# A minibinder against a COQ10 START domain protein

The target was a coenzyme Q-binding protein COQ10 START domain-containing protein from Alphaproteobacteria.

Target sequence: MLKKTLTKNVYDCKVDDLLNVVADVKSYADFIPFCSDTAIFNKFVSQELEYFSARISINFKFAVENFETKVAVNRKLNTISITGTTKPFKSLIAEWSFFEQDNFCEVTFSLQASFNSFLKEKLVSISFEKIALKIIKAFESRAKVYNLKCL

Starting binder: MDDEAFAIFWSLADKVEDKYEKFQSSPSADNLESLEEALRELKEWVERYLRYSPKSDLGDEVFRLVDEWFELVRERYRARRRRRRRRRRRR

Modelled complex:
């Protein structure tokens, strides 16, 4: 099981902005590197809880992958939980939490993955921290652009 | 590791895994040879990559694991052939 937890302070950005960008899976193909398509289904909203499933397509040079996740957005606790068990993952667990501070949003991103492929798991293990950093940076950058468009 | 190398390795790993699954389902000499060819292609690519990227962490552990997988596959095939020869002996 590959595991990485990152905490980052994002200045000039509100919790709602970051949370909404991460929760907006249907838009990932617009800004997530190598994400070529997404599909959302089985959406259910109750109070401050939102659940849905997503199919994510990654097109990365000669490597093409599709996988499915289940997403739980908790707007009361400001958390997002993502789980997946379809290939290439044996297990995928991603967790986001957002905490408002006086001058910044504290973002915690936890990524855990295991793969059905021994070789792919070794490949990913070499770059796992870089992958996690790229993910959190992509959402931070999108949140800044999102704020400008909403003005 | 750059994005192109990552993608090439991923693709080679896919090929190895596809051939491995086929060999497990139908362990024939042809399927063994196809799997061995895929493993050799992956190993040769990693060797070449490391000549141009000697600081990469991809190296020694991947070579060790590929070599271990080679030996495991060959031993399973040889053991299967020994059992088939024992069953085919005539009296």
């Amino acid at each position: 099981m590959l595991k990485k937890t990152l905490t980052k302070n994002v200045y000039d950005c509100k919790v709602d902005d970051l949370l909404n960008v991460v929760a907006d899976v249907k838009s990932y193909a617009d800004f997530i590197p190598f994400c070529s398509d997404t599909a959302i289904f089985n959406k259910f909203v109750s109070q401050e809880l939102e659940y849905f499933s997503a199919r994510i397509s990654i097109n990365f040079k000669f490597a093409v992958e599709n996988f499915e996740t289940k997403v739980a957005v908790n707007r009361k606790l400001n958390t997002i939980s993502i789980t997946g068990t379809t290939k290439p993952f044996k297990s995928l667990i991603a967790e986001w939490s957002f905490f408002e501070q006086d001058n910044f949003c504290e973002v915690t991103f936890s990524l855990q993955a295991s793969f059905n492929s021994f070789l792919k798991e070794k490949l990913v293990s070499i770059s796992f921290e870089k992958i996690a950093l790229k993910i959190i940076k992509a959402f931070e950058s999108r949140a800044k652009v999102y704020n400008l468009k909403c003005l | 590791m750059d994005d192109e190398a990552f993608a090439i390795f991923w693709s080679l790993a896919d090929k190895v895994e596809d051939k491995y699954e086929k060999f497990q389902s139908s362990p024939s000499a042809d399927n063994l040879e196809s799997l061995e060819e895929a493993l050799r292609e992956l190993k040769e690519w990693v060797e070449r990559y490391l000549r141009y990227s000697p600081k990469s962490d991809l190296g020694d552990e991947v070579f060790r694991l590929v070599d271990e997988w080679f030996e495991l596959v060959r031993e399973r095939y040889r053991a299967r052939r020994r059992r088939r020869r024992r069953r085919r002996r005539r009296r």

Every structure and outcome here reflects a computed view of the interface, not a laboratory measurement.

## Helix 1 and the neighboring helices

Trial 1 made Ala7→Ser, Ile8→Leu and Trp69→His in the binder. The variant was predicted to bind about as tightly as the template, the best design so far, which stayed unchanged. In helix 1, Ser7 kept alanine's contact with target Phe60 and added packing and a backbone hydrogen bond at target Phe62, which Leu8 touched as isoleucine had. In helix 3, position 69 traded target Leu119 for Phe118, and Glu61 lost its salt bridge to target Lys122. Gains and losses may have canceled.

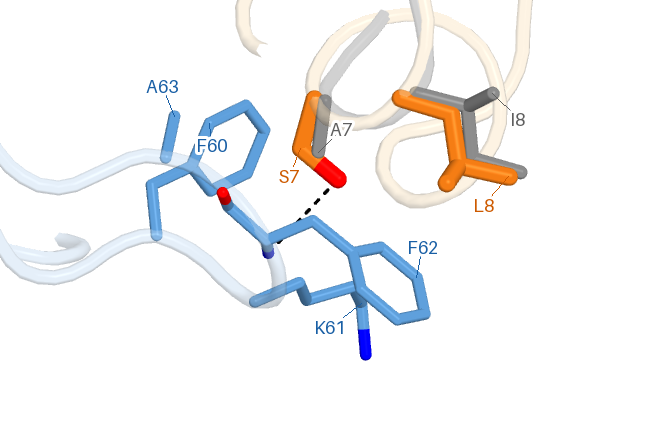
Ala7→Ser and Ile8→Leu near target Phe60 and Phe62, with old side chains gray, new ones orange and target residues blue. Here and below, any dashes link polar atoms that lie close in one sampled model; the text follows the consensus of the predictions, so the two can differ.

Trial 2 modified the binder through Phe6→Tyr, and its predicted affinity fell. Phenylalanine had rested against target Phe60, Leu123 and Val124. Tyrosine hydrogen-bonded to target Ser127 but left Val124, while binder Asp3 and Glu17 lost salt bridges. Accommodating a hydroxyl in this hydrophobic patch probably cost more than the new bond returned.

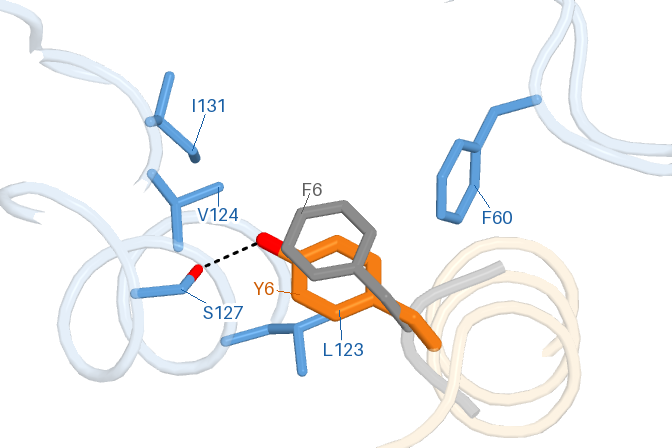
Phe6→Tyr with target Phe60, Leu123, Val124 and Ser127.

Trial 3 combined Asp14→Asn, Leu42→Arg and Glu61→Arg, and computed binding strength seemed level with the template, which was retained. Asp14 had formed a salt bridge with target Lys120 while lying near the like-charged target Glu65; neutral asparagine hydrogen-bonded to both. Arg42, in helix 2, only grazed target Leu119, where leucine had packed, and Arg61 gave up target Lys122. Relief of repulsion at position 14 may have offset those losses.

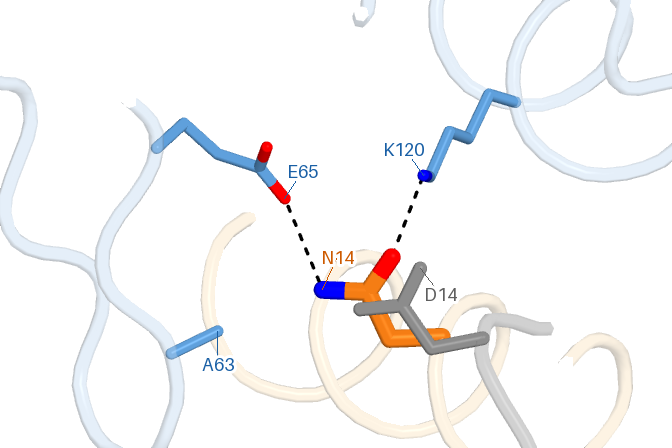
Asp14→Asn with target Glu65 and Lys120.

In trial 4, the variant carrying Ala7→Ser, Leu58→Phe and Trp69→His was predicted to bind more tightly, and it became the template. Leu58, in helix 3, had touched only target Ile126, whereas the larger ring also reached target Lys122 and Leu123. Ser7 moved from target Phe60 to Phe62, and His69 from target Leu119 to Phe118. Since those two substitutions had appeared in trial 1 without a net gain, Phe58 was the likeliest contributor, although it was not added alone.

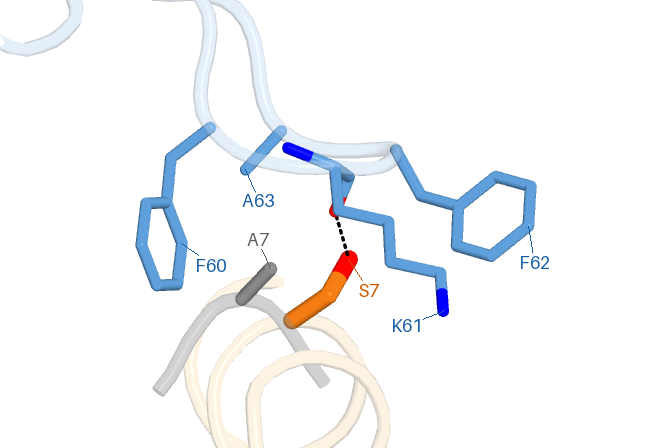
Ala7→Ser beside target Phe60 and Phe62.

## Acidic residues around the interface

Trial 5 introduced Asp3→Glu, Asp57→Glu and Glu61→Lys. Modelled affinity dropped, and the template was kept. Asp3 had lain against target Phe60 and Lys61; Glu3 packed against target Phe34 and Phe60 and formed a salt bridge with target Lys134. Position 57 had no stable contact either way. Lys61 on the binder lost the packing and salt bridge that glutamate had made with target Lys122, plausibly because two positive charges now faced each other.

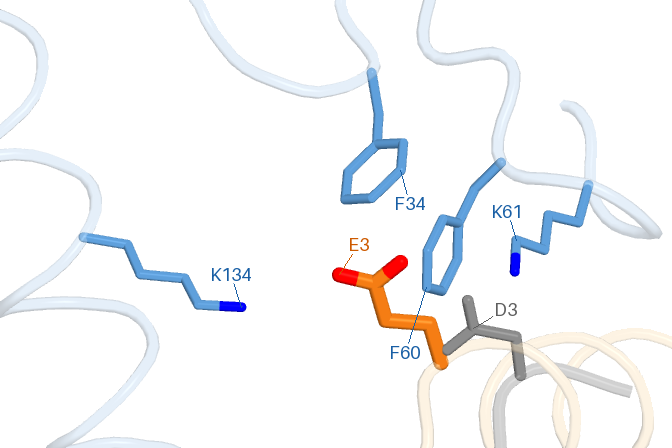
Asp3→Glu with target Phe34, Phe60, Lys61 and Lys134.

Trial 6 made Asp3→Glu alone. Predicted binding strength was higher, and this variant became the template. Glu3 kept target Phe60 and exchanged contact with target Lys61 for the salt bridge to Lys134, while binder Ser7 gained a hydrogen bond to the backbone of target Phe62. Aspartate had reached Lys134 in the starting design but not after trial 4, so the extra methylene probably made that pairing easier. The loss in trial 5 therefore pointed to position 57, position 61 or both.

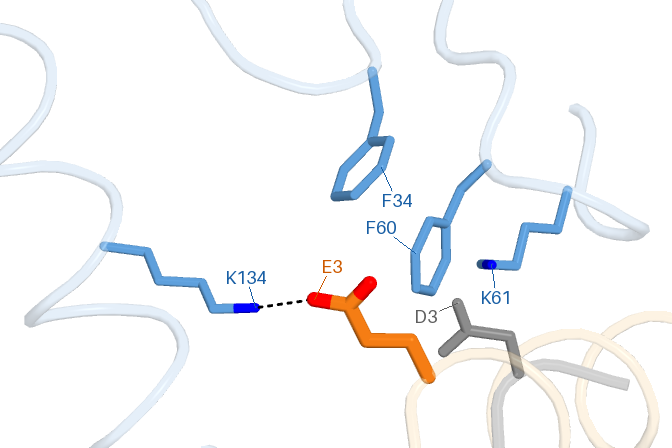
Asp3→Glu shown against target Phe60, Lys61 and Lys134.

The Glu17→Gln variant of trial 7 was expected to bind about as tightly as the template and was not adopted. Glu17, farther along helix 1, had formed salt bridges with target Lys87 and Lys120, whereas glutamine simply lay against target Ser117. Salt bridges exposed to water often contribute little, which may explain the tolerance.

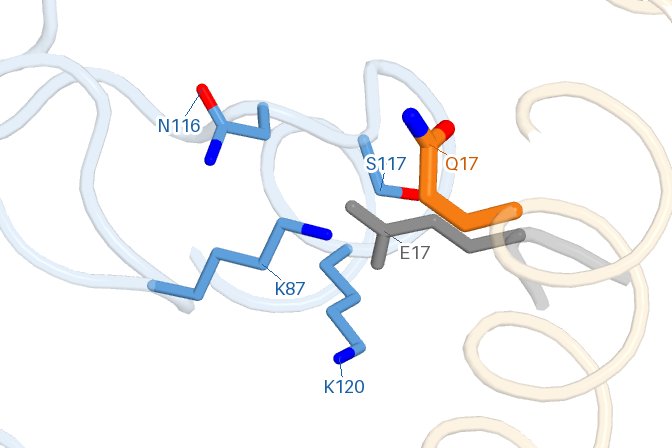
Glu17→Gln with target Lys87, Ser117 and Lys120.

Trial 8 brought in Ala5→Leu, Asp14→Ser and Leu72→Met. Computed affinity declined, and the template stood. Positions 5 and 72 made no lasting target contact before or after. Ser14 replaced the salt bridge to target Lys120 with a hydrogen bond and removed the like charge near target Glu65. Elsewhere, binder Phe9 and Val16 lost target Leu119 while Val62 gained it. This rearranged packing may have mattered, but no single substitution could be blamed.

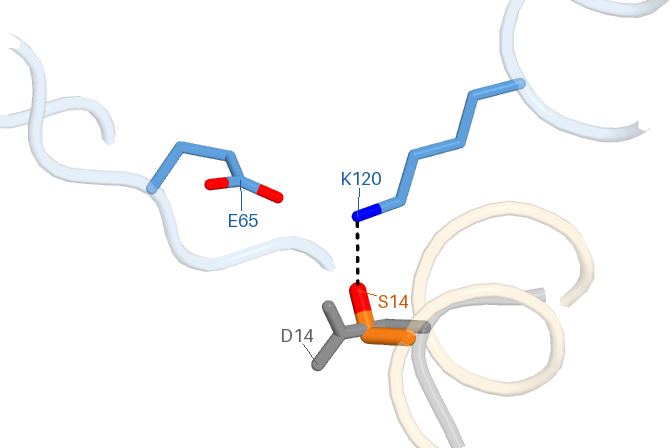
Asp14→Ser with target Glu65 and Lys120.

For trial 9, with Ser11→Ala, Glu17→Gln and Glu61→Met, predicted binding seemed weaker, so nothing was carried forward. Ala11 lost serine's contact with target Phe62. Gln17 traded its salt bridges for packing at target Ser117 and a hydrogen bond to the backbone of target Asn116. Met61 kept target Lys122 and added Ile126, but binder Glu3 lost its salt bridge. Because Gln17 alone had been tolerated, suspicion fell on positions 11 and 61.

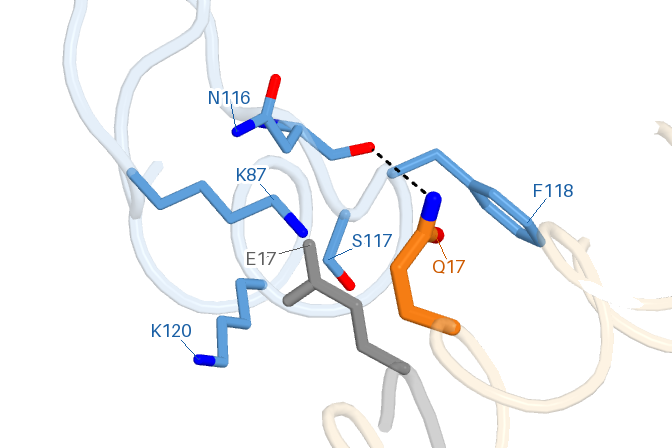
Glu17→Gln with target Lys87, Asn116, Ser117 and Lys120.

## Facing the target helix at Leu119 and Lys122

In trial 10, the Phe9→Leu variant was predicted to bind far less tightly and was set aside. The ring in helix 1 had spanned target Leu119 and Leu123, whereas leucine reached only Leu123. New contacts from binder Leu42 to target Leu119 and from Trp10 to target Val124 did not compensate. The site apparently needed the breadth of a ring as well as hydrophobicity.

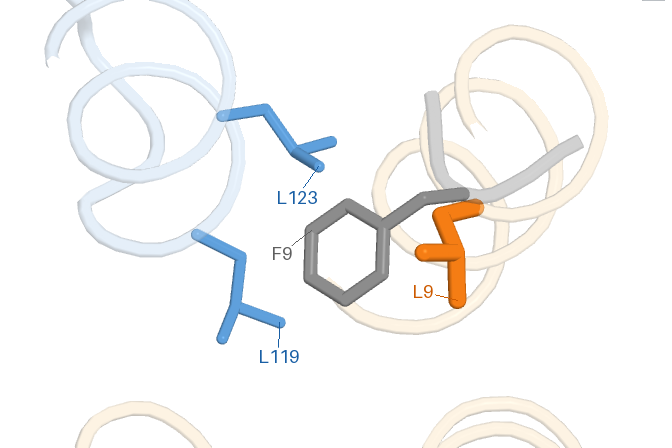
Phe9→Leu with target Leu119 and Leu123.

Trial 11 applied Asp14→Ser alone, and modelled affinity held steady, leaving the template in place. A hydrogen bond again replaced the salt bridge to target Lys120, and binder Ala13 took up packing against that lysine. Losing an attraction probably balanced losing the repulsion from target Glu65. This suggested that the decline in trial 8 involved Leu5 or Met72, despite their lack of direct contacts.

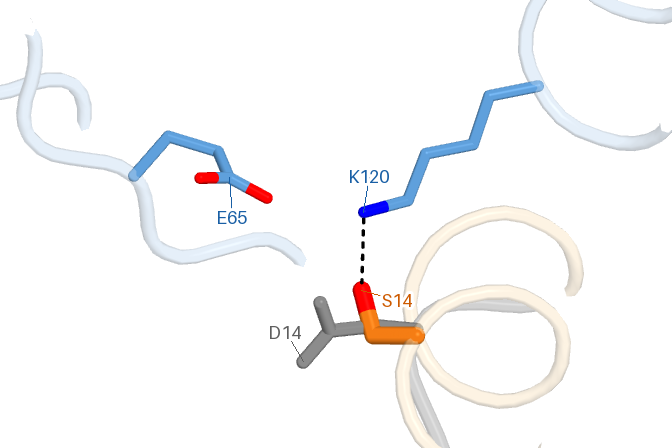
Asp14→Ser between target Glu65 and Lys120.

With Glu61→Arg alone in trial 12, computed binding strength was far lower, and the template was kept. Glutamate had packed against target Lys122; arginine found no stable partner, and binder Phe58 also lost that lysine. Charge repulsion was a plausible cause. However, Arg61 had been tolerated in trial 3, with other substitutions and an earlier template, so its cost seemed to depend on context.

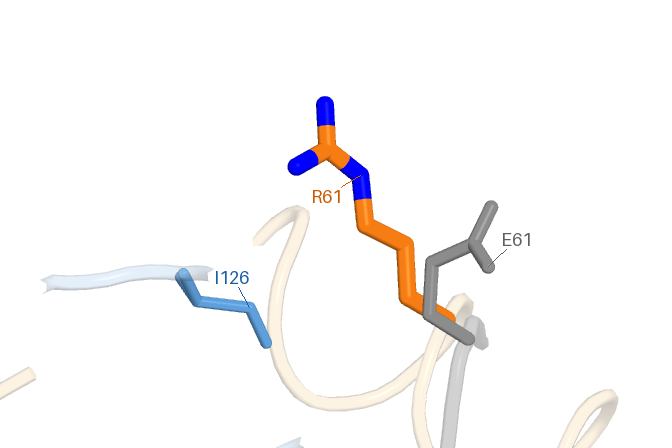
Glu61→Arg near target Ile126, with the old binder superimposed on the new pose.

## The start of helix 1 and the start of helix 3

Trial 13 joined Glu4→Gln, Ile8→Phe and Glu61→Trp. The variant was predicted to bind much less tightly and was dropped. Glu4 and Ile8 had both packed against target Phe62, but Gln4 hardly reached it and Phe8 made no consistent contact. Trp61 still lay against target Lys122, without a complementary charge. Binder Glu3 also lost target Phe60 and Lys134, suggesting that the start of helix 1 had loosened, though the three substitutions could not be separated.

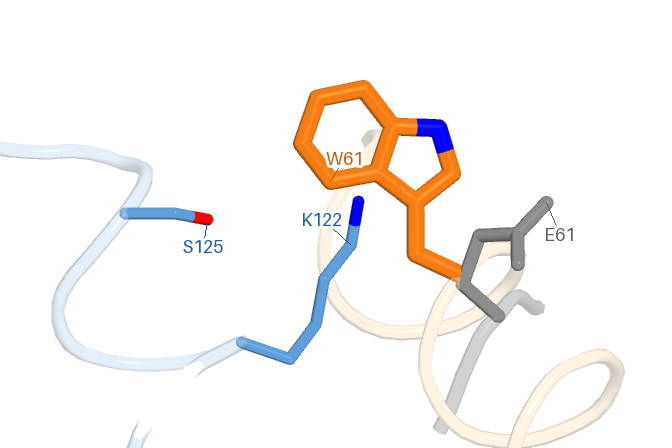
Glu61→Trp with target Lys122 and Ser125.

Trial 14 changed the binder through Phe58→Gly, and its expected affinity fell sharply, so Phe58 stayed. The ring had covered target Lys122, Leu123 and Ile126, while glycine scarcely brushed Ile126. Binder Glu61 lost Lys122 as well. Glycine removes a packing surface and tends to destabilize helices, and either effect could have contributed. The result supported the reading of trial 4.

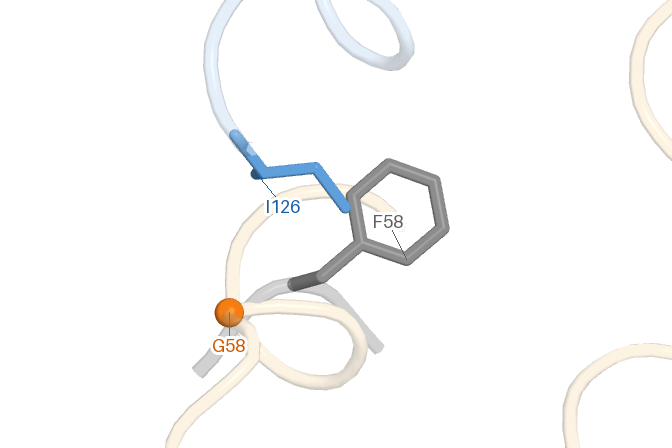
Phe58→Gly near target Ile126, with the old binder superimposed on the new pose.

In trial 15, Glu3→Asp, Phe6→Leu and Leu65→Met gave a predicted binding strength far below that of the template, which remained. Asp3 lost target Phe60 and the Lys134 salt bridge, reversing the gain of trial 6. Leu6 kept target Leu123 but not Phe60 or Val124, and Met65, in helix 3, kept target Lys122 but not Phe118. Each substitution shed contacts, so the cost may have been shared.

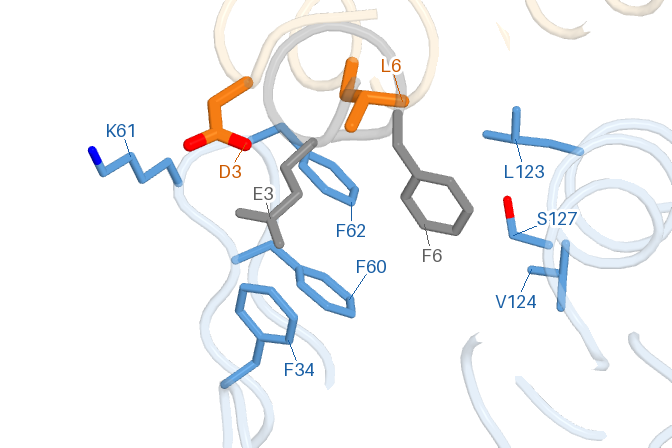
Phe6→Leu and Glu3→Asp with target Phe60, Lys61, Leu123 and Val124.

The trial 16 variant, with Glu4→Leu, Ser11→Thr and Glu61→Ser, was modelled as binding less tightly and was not kept. Leu4 touched target Phe62 as glutamate had, but Thr11 only skimmed it, unlike serine. The short Ser61 barely reached target Lys122, and binder Phe9 lost target Leu119. Thinner packing at these sites was a plausible cause.

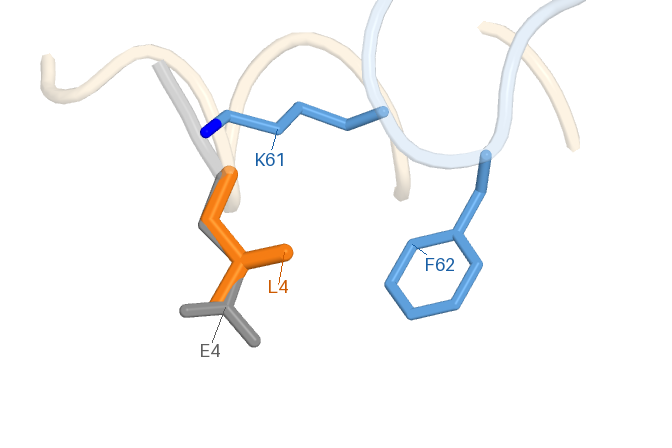
Glu4→Leu with target Lys61 and Phe62.

## The complex and the target's preferences

The best design came from trial 6. It carried Asp3→Glu, Ala7→Ser, Leu58→Phe and Trp69→His, had a confidently modelled interface, and was predicted to bind more tightly than the starting binder.

Final binder: MDEEAFSIFWSLADKVEDKYEKFQSSPSADNLESLEEALRELKEWVERYLRYSPKSDFGDEVFRLVDEHFELVRERYRARRRRRRRRRRRR

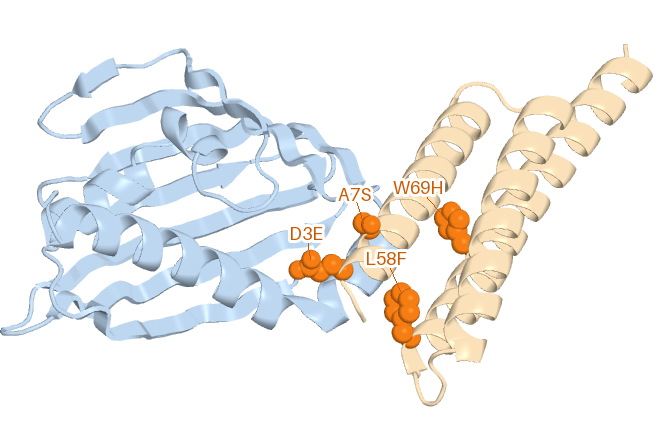
The final complex, with the target pale blue, the binder pale orange and side chains that differ from the start as orange spheres.

The predictions favored an aromatic core on the binder: Phe6 against target Phe60, Leu123 and Val124, Phe9 across target Leu119 and Leu123, and Phe58 over target Lys122, Leu123 and Ile126. Binder Trp10 packed broadly and hydrogen-bonded to target Glu65, but was never varied.

Around this core, they favored glutamate at binder position 3, long enough to reach target Lys134, and glutamate at 61, beside target Lys122. Binder Glu4, Ser7, Ile8 and Ser11 lined target Phe62, and Leu65 and His69 covered target Phe118, though their individual contributions were unresolved. Positions 14 and 17 accepted neutral polar side chains. The changes to avoid, by these predictions, were shrinking the core phenylalanines, adding a hydroxyl at position 6, and placing a positive charge opposite target Lys122.